A methionine, long, flexible and nonpolar, sits on one of the helices that make up most of this site on a C4-type zinc ribbon domain-containing protein from unclassified Verrucomicrobiota. The binder is an antibody Fv, with chains VH and VL, and numbering is sequential along each chain.

Target sequence: MSTIVNDLFALQQILARGDSAPAAKMALIQPLRERVPPAILAHFLRSLACGRRGVSLVRHGVCSECHIRVARATIHSLARPTDLHLCESCGAFLMLAPEEMPEAVPAPTPLAPAGPRRRGRPATLVVA

Starting design: VH: QVQLQQSRAELARPGASVKMSCKASGYTFTRFHMQWVKQRPGQALEWIGYISPATGGTKNNQKFKDKATLTADKSSSTAYMQLSSLTSDDSAVYYCARKRYIIDYWGQGTTLTVSS VL: DIVLTQSPAILSVTPGDSVSLSCRASQSVYFMLHWYQQRSHESPRLLITYISVRYSGIPSRFSGNGSGTDFTLNINSVETEDFGMYFCQQNLQYPPTFGGGTKLEIK

The predicted pose of the binder on its target:
Amino acid sequence: MSTIVNDLFALQQILARGDSAPAAKMALIQPLRERVPPAILAHFLRSLACGRRGVSLVRHGVCSECHIRVARATIHSLARPTDLHLCESCGAFLMLAPEEMPEAVPAPTPLAPAGPRRRGRPATLVVA
Amino acid sequence: QVQLQQSRAELARPGASVKMSCKASGYTFTRFHMQWVKQRPGQALEWIGYISPATGGTKNNQKFKDKATLTADKSSSTAYMQLSSLTSDDSAVYYCARKRYIIDYWGQGTTLTVSS
Amino acid sequence: DIVLTQSPAILSVTPGDSVSLSCRASQSVYFMLHWYQQRSHESPRLLITYISVRYSGIPSRFSGNGSGTDFTLNINSVETEDFGMYFCQQNLQYPPTFGGGTKLEIK
Repeated sequence: MSTIVNDLFALQQILARGDSAPAAKMALIQPLRERVPPAILAHFLRSLACGRRGVSLVRHGVCSECHIRVARATIHSLARPTDLHLCESCGAFLMLAPEEMPEAVPAPTPLAPAGPRRRGRPATLVVA
Repeated sequence: QVQLQQSRAELARPGASVKMSCKASGYTFTRFHMQWVKQRPGQALEWIGYISPATGGTKNNQKFKDKATLTADKSSSTAYMQLSSLTSDDSAVYYCARKRYIIDYWGQGTTLTVSS
Repeated sequence: DIVLTQSPAILSVTPGDSVSLSCRASQSVYFMLHWYQQRSHESPRLLITYISVRYSGIPSRFSGNGSGTDFTLNINSVETEDFGMYFCQQNLQYPPTFGGGTKLEIK
């Protein structure tokens, strides 16, 4: 599954490392960086600059960065890739931890139209 | 409010050792590495090394490997740097700075003067 | 070690002028390039991270651009509080290194 939030998570993991092979590290990073819209990337990088994770895994209904409970409706939305969601408390992009995904499907069901009506979710990024 | 309060100016003689401190407040001390940076007038800033308060692990610039010893005390949220075998080249302002991904906050600096 | 060379060493301007400060790396640092300001008798403060991302609270007259080995800090319409030292820093690899700085001074 390749989504913006997965790309940001991969980027975050690589940026946290102090490797001695920078050219190889950057070869992994540049494609990820190019796929992320500039405003979203800016918000993500600002979070890192402030010492916060830019992407937080949700485990047991809780944001891993700030440890505040995430609304159930938001958790349901995280199980299906749609819009980006931010933690209401710390502003990190939310990603459901892989072990929290409802049943891993070996072959994806053909894409049906996303649920035609979903409760509106304010996952709009506020870029400073 | 994030604060990094560094110890007062030091005056030392060549050959001596000094230990300076950096007391952190306003954030979770163990979430950030504490960096140390040397500033001499007319020269570029130099990274000395960091300590992880969570593990006690350190990383030093090779240039300062035998010069600087970094420690931290979780219970007081204080990081320390000891400089040994002082020479006049050690006269500088020394900063602590916190980093998780980027250095985003600096202490006020501790001036060390080494005079013969 | 990666060497960052800043130019000019001193830049004398009148408030209201627009200026550009240069930082050149001895090898590519990709986007791992950050800018700090240090006013007289103060500690450094973060201005711009990852080439072009302004840190919280930094006025929009500050901007950064560049890539790879050549980077620029721009200050549009310099204000009196902007005088001081500016330096770039890379954190692609250990040891992280700093440029020698550009002193922005009043003409």

All structures and binding effects here are computed rather than measured, and may be mistaken. At the start, VL covers the methionine, target M26, and a nonpolar stretch including L15, I29, L45 and A49, while VH reaches toward G51 and E65.

Q: Framework residue VL T49 rests against target A49. Suppose VL T49M were introduced. What would happen to binding?

A: It would probably weaken greatly, and no reliable bound arrangement emerges. Methionine is much longer than threonine and may not fit so close to the target helix. The starting design is kept.

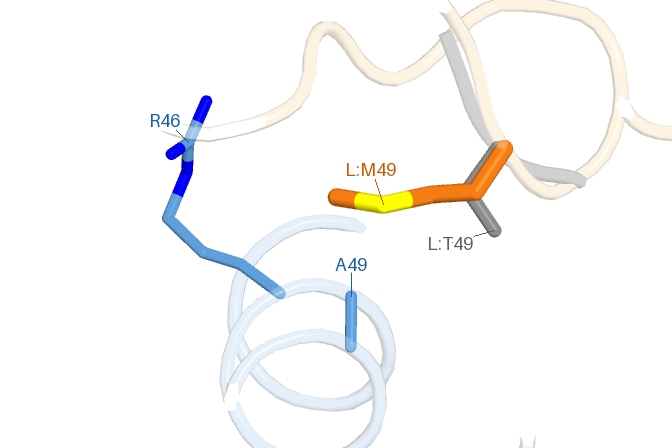
VL T49M near target R46 and A49, with the old side chain gray, the new one orange and target residues blue. Throughout, dashed lines are the polar contacts of just the one model drawn; some don't hold up in repeat predictions, and the text doesn't count them.

Q: VH R31, in CDR-H1, forms a salt bridge and a hydrogen bond with target E65, and VL M32, in CDR-L1, touches target L15. Does VH R31I/VL M32L make the association less stable?

A: No, it is predicted to become more stable. VH I31 has no lasting contact, while VL L32 meets both L15 and I29. Branched leucine may fill this nonpolar spot well enough to offset the lost salt bridge, though neither change is tested alone. Both are carried forward.

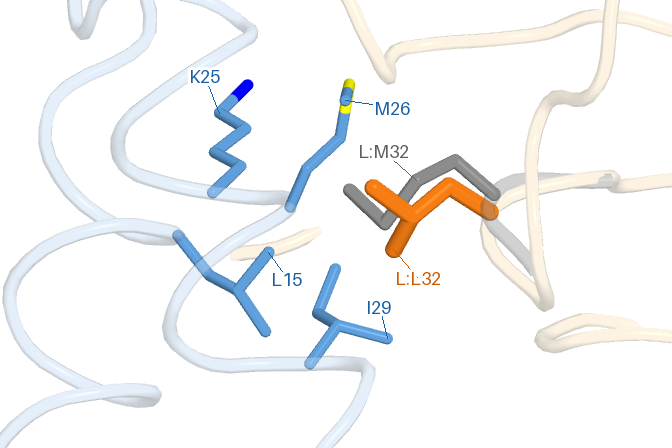
VL M32L beside target L15, K25, M26 and I29.

Q: VL V53, in CDR-L2, now lies against target R46. Will VL V53I let the binder engage the target more strongly?

A: Yes, it is expected to engage more strongly. Isoleucine touches L45 as well as R46, and elsewhere VH Y50 meets target G18. The extra carbon probably extends the nonpolar packing along the helix. This candidate becomes the best design so far.

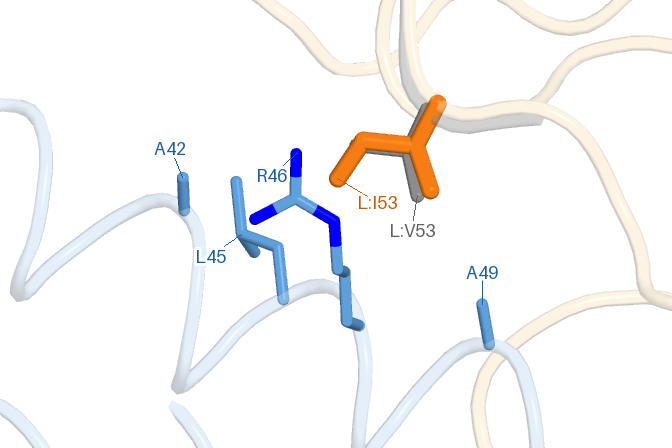
VL V53I with target A42, L45, R46 and A49.

Q: VL Y55, in CDR-L2, grazes target A49. In CDR-L3, VL L92 lies against target K25 and hydrogen-bonds to it through the backbone, and VL Q93 touches target P22. Does VL Y55M/L92F/Q93S reduce affinity?

A: No, predicted affinity increases. M55 settles onto A49, F92 keeps the backbone bond and spreads over P22, K25 and M26, and S93 only brushes P22. A broad ring plausibly suits that largely nonpolar surface, but the credit cannot be divided among the changes. All three are carried forward.

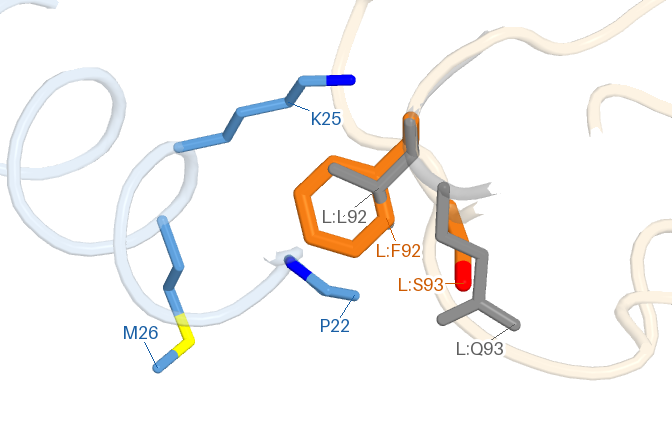
VL L92F/Q93S beside target P22, K25 and M26.

Q: VH I102, in CDR-H3, touches target A49. VL Y30, in CDR-L1, covers target M26, I29 and Q30 and hydrogen-bonds to Q30. Suppose VH I102W/VL Y30L were present. Would this be a poorer binder?

A: Yes, it is predicted to be far poorer. VH W102 finds no stable contact, VL L30 loses Q30, and VL L32 comes away from L15 and I29. New contacts from VL Y94 to target G18 and D19 do not compensate. Tryptophan may be too bulky here, and leucine cannot replace tyrosine's hydrogen bond, so either could be responsible. Neither is kept.

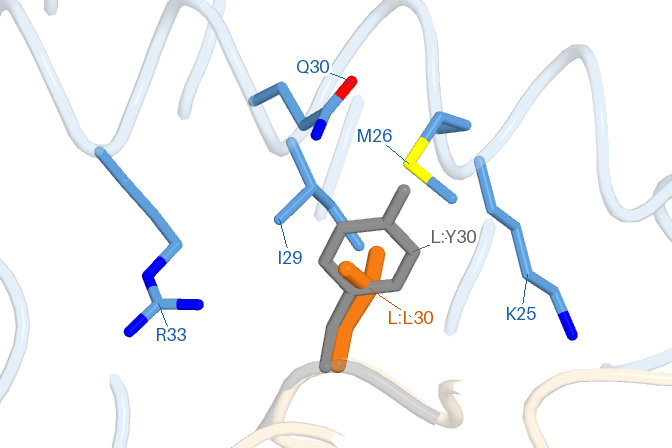
VL Y30L with target M26, I29, Q30 and R33.

Q: VH R100, in CDR-H3, touches target G51, hydrogen-bonds to its backbone and forms a salt bridge with E65, while lying near the like-charged target R53. What happens to binding in the VH R100K variant?

A: It likely stays put. Lysine retains only the bond to G51, and VL Y30 loses its bond to target Q30. Giving up the attraction to E65 may be balanced by escaping the repulsion from R53. Arginine stays.

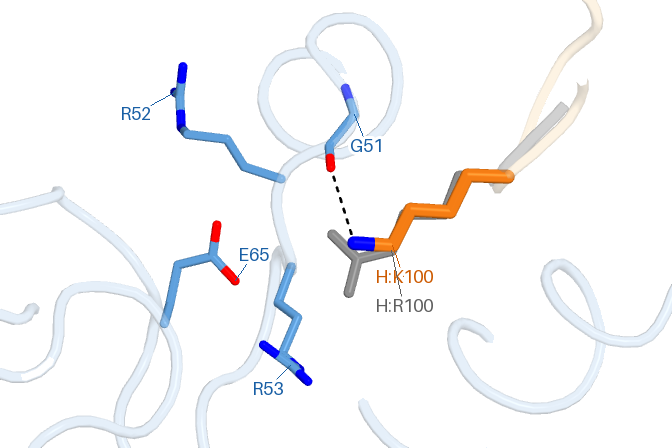
VH R100K near target G51, R52, R53 and E65.

Q: In CDR-L3, VL Y94 skims target G18, and VL P96 has no regular contact. Suppose VL Y94S/P96W were introduced. What would happen to binding?

A: Probably little change at all. S94 leaves the target and W96 lies against G18, so one aromatic ring seems simply to stand in for another. The pair is not adopted.

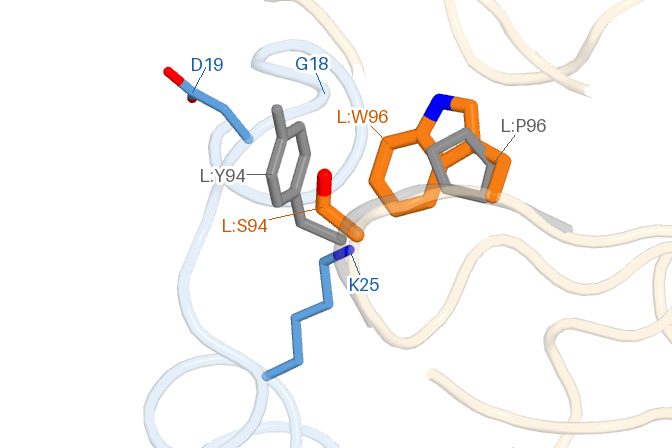
VL Y94S/P96W near target G18, D19 and K25.

Q: VH Y50, in CDR-H2, touches target G18. In CDR-H3, VH Y101 nestles among target Q12, L15, A16 and L48, and VH D104 grazes target A49. Does VH Y50F/Y101W/D104L make the association less stable?

A: Yes, it is modelled as far less stable. W101 actually adds G51, R52, R53 and a hydrogen bond to the Q12 backbone, but F50 only brushes R17, and L104 only brushes A49 and G51. VL Y30 also loses its bond to Q30, and VL F31 parts from target R33. The larger ring or the loss of aspartate might disturb CDR-H3 and shift the fit, though no single cause can be assigned. The candidate is set aside.

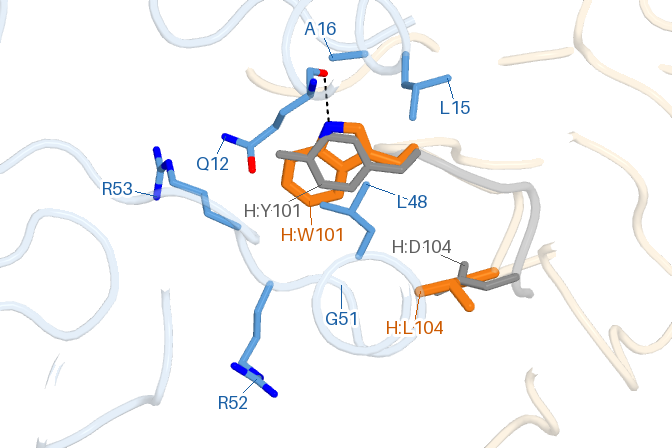
VH Y101W/D104L with target Q12, L15, A16, L48, G51 and R53.

Q: VH F32, in CDR-H1, is in faint contact with target G51, VL L32 lies on target L15 and I29, and VL M55 on target A49. Will VH F32W/VL L32K/VL M55I let the binder engage more strongly?

A: No, it is expected to engage much less strongly. The Fv docks differently, with VH W32 on target P37, VL I55 on A39, and VL K32 just reaching D83, L84 and H85. Burying lysine's charge against L15 and I29 would be costly and could explain the move, although the other changes may contribute. None is kept.

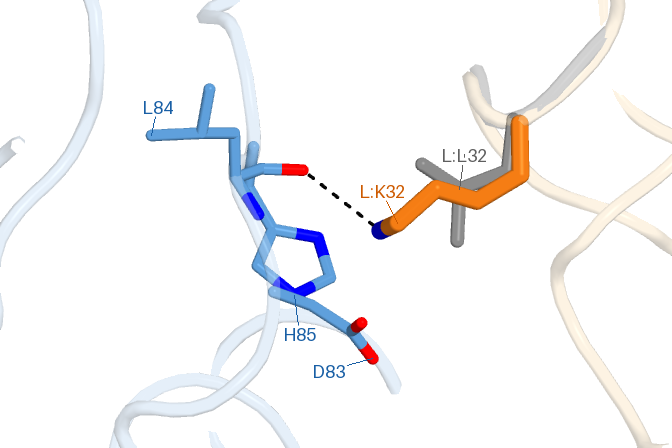
VL L32K near target D83, L84 and H85, with the earlier binder laid onto this candidate's pose.

Q: VH K99, in CDR-H3, hydrogen-bonds to the backbone of target L15. Does VH K99R reduce affinity?

A: No, computed affinity seems steady. Arginine bonds to the backbone of both L15 and A16, and VL Y94 touches target D19. Such hydrogen bonds may gain little over those the same groups make with water. Lysine stays.

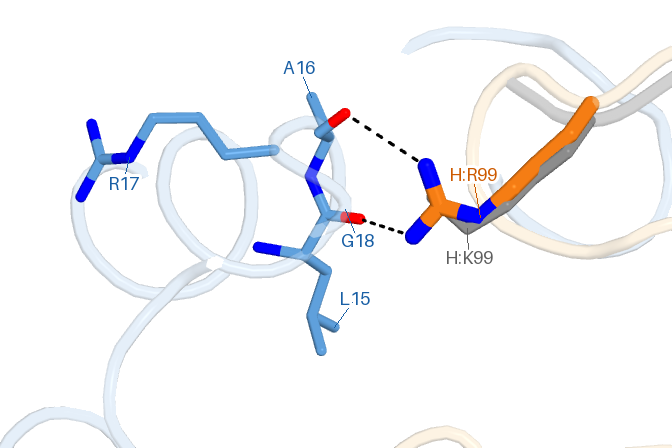
VH K99R beside target L15, A16, R17 and G18.

Q: VH Y101 sits against target Q12, L15, A16 and L48. Suppose VH Y101F were present. Would this be a poorer binder?

A: No, it is predicted to be about as good as before. Phenylalanine keeps those neighbors and also touches R53, which suggests that the ring does the packing and the hydroxyl adds little. Tyrosine is retained.

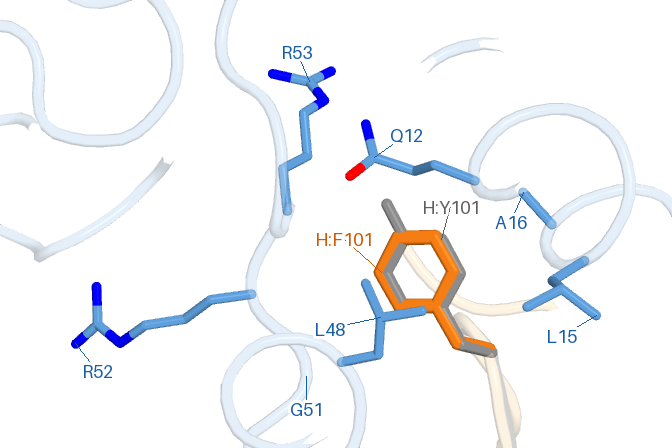
VH Y101F among target Q12, L15, A16, L48 and R53.

Q: VL L32 touches target L15 and I29. In CDR-L2, VL Y50 touches target L45, and VL I53 touches L45 and R46. What happens to binding in the VL L32Q/Y50R/I53V variant?

A: It likely goes down sharply, and the Fv cannot be placed on the target with confidence. Polar and charged groups would face nonpolar residues, and valine undoes an earlier gain. This candidate alone cannot show which matters most, and it is dropped.

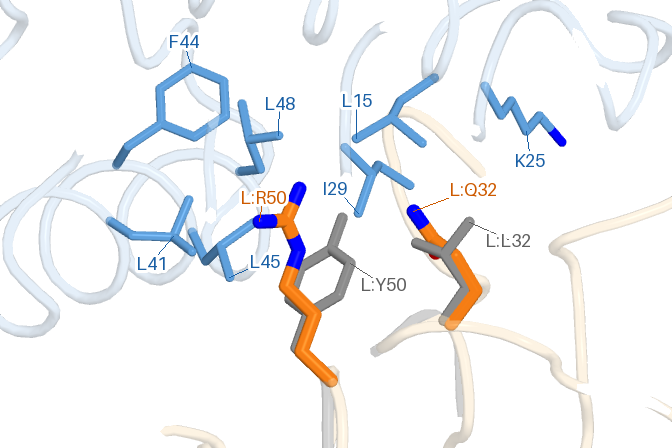
VL L32Q/Y50R near target L15, I29, L45 and L48, with the candidate laid onto the earlier pose.

Q: VH K99 bonds to the target L15 backbone, while VH R100 bonds to the G51 backbone and pairs with E65 near R53. Suppose VH K99R/R100K were introduced. What would happen to binding?

A: It would probably hardly change. R99 bonds to the backbone of L15, A16 and R17, K100 keeps only the G51 bond, and VH Y50 gains a hydrogen bond to target D19. As with the separate changes, either basic side chain seems to serve. The best design so far stands.

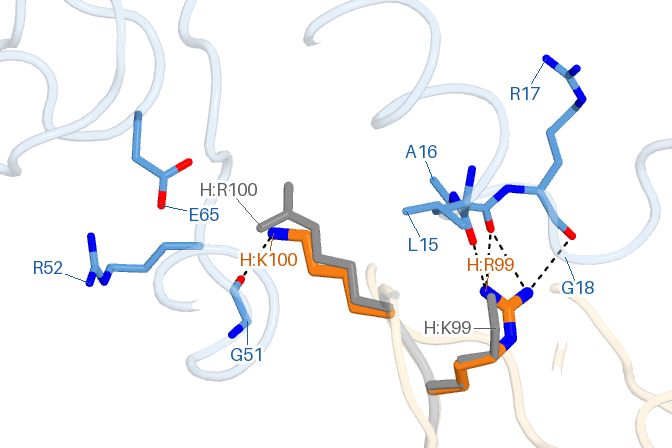
VH K99R/R100K with target L15, A16, R17, G51 and E65.

Q: VL Y50 rests on target L45. Does VL Y50R by itself make the association less stable?

A: Yes, predicted stability falls steeply, and no dependable complex is found. Arginine probably fits poorly against leucine, and nearby target R46 may repel it. This change would be enough to account for the loss with VL L32Q/Y50R/I53V, so that candidate says little about its other changes. Tyrosine stays.

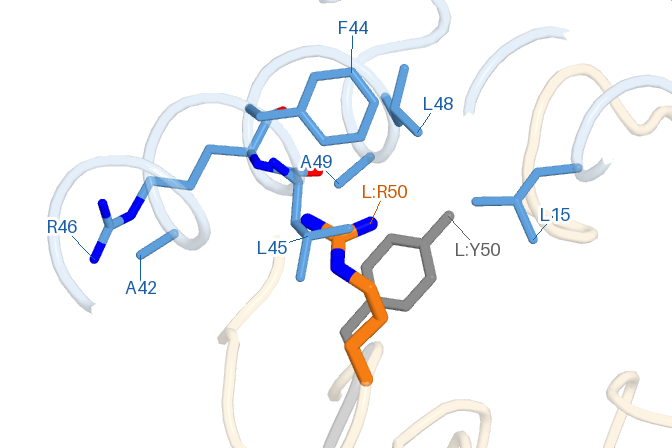
VL Y50R near target L45, R46, L48 and A49, with the candidate laid onto the earlier pose.

Q: VH F32 skims target G51, VH Y101 lies among target Q12, L15, A16 and L48, and VL Y30 covers target M26, I29 and Q30, bonding to Q30. Will VH F32Y/VH Y101Q/VL Y30L let the binder engage more strongly?

A: No, modelled binding is far weaker. VH Y32 still only skims G51, VH Q101 holds just L48, and VL L30 loses Q30. VL F31 gains L15, but VH K59 leaves target D19, VH K99 loses its bond to L15, and VL L32 leaves I29. Removing two well-packed rings is the likely cause, though their shares are unknown. These changes are not kept.

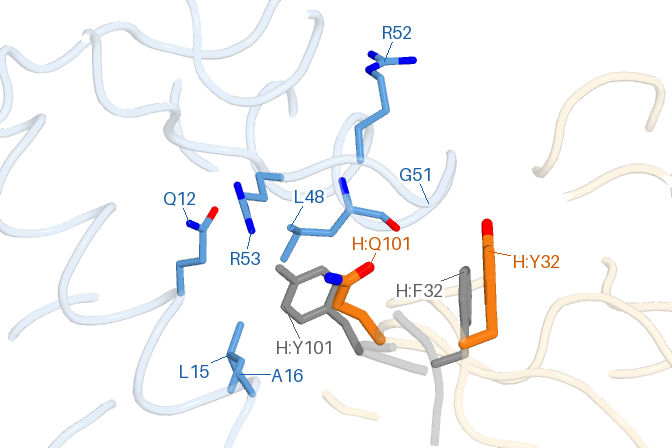
VH F32Y/Y101Q with target Q12, L15, A16, L48 and G51.

The best design overall carries VH R31I and VL M32L/V53I/Y55M/L92F/Q93S. It is predicted to bind far better than the starting design, with a confidently modelled interface.

Final design: VH: QVQLQQSRAELARPGASVKMSCKASGYTFTIFHMQWVKQRPGQALEWIGYISPATGGTKNNQKFKDKATLTADKSSSTAYMQLSSLTSDDSAVYYCARKRYIIDYWGQGTTLTVSS VL: DIVLTQSPAILSVTPGDSVSLSCRASQSVYFLLHWYQQRSHESPRLLITYISIRMSGIPSRFSGNGSGTDFTLNINSVETEDFGMYFCQQNFSYPPTFGGGTKLEIK

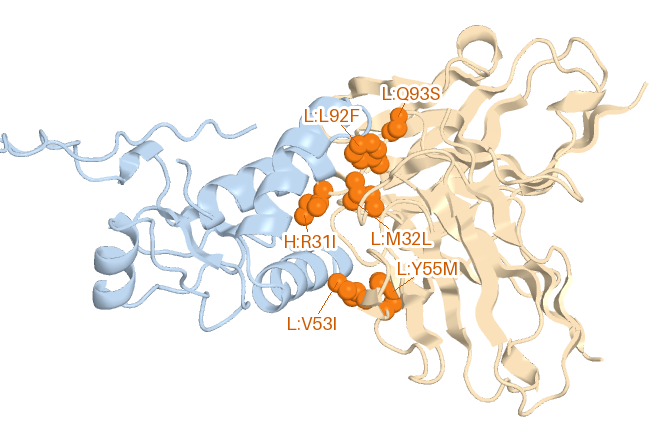
The whole final complex, with the target pale blue, the binder pale orange and side chains that differ from the start as orange spheres.

The predictions favor close nonpolar cover of this target's helices. In VL, that means leucine at 32 against target L15 and I29, tyrosine at 50 on L45, isoleucine at 53 on L45 and R46, methionine at 55 on A49, and phenylalanine at 92 over P22, K25 and M26. VL F31 covers I29, R33 and L45, and VL Y30 combines packing with a hydrogen bond to Q30. In VH, tyrosine or phenylalanine suits 101, I102 rests on target A49, and either lysine or arginine at 99 and 100 can bond to the target backbone. Salt bridges to E65 appear dispensable.

The predictions argue most clearly against methionine at VL 49 and arginine at VL 50. Lysine or glutamine at VL 32, leucine at VL 30, tryptophan or glutamine at VH 101 and tryptophan at VH 102 also call for caution, although they fare badly only in combinations and are never tested alone.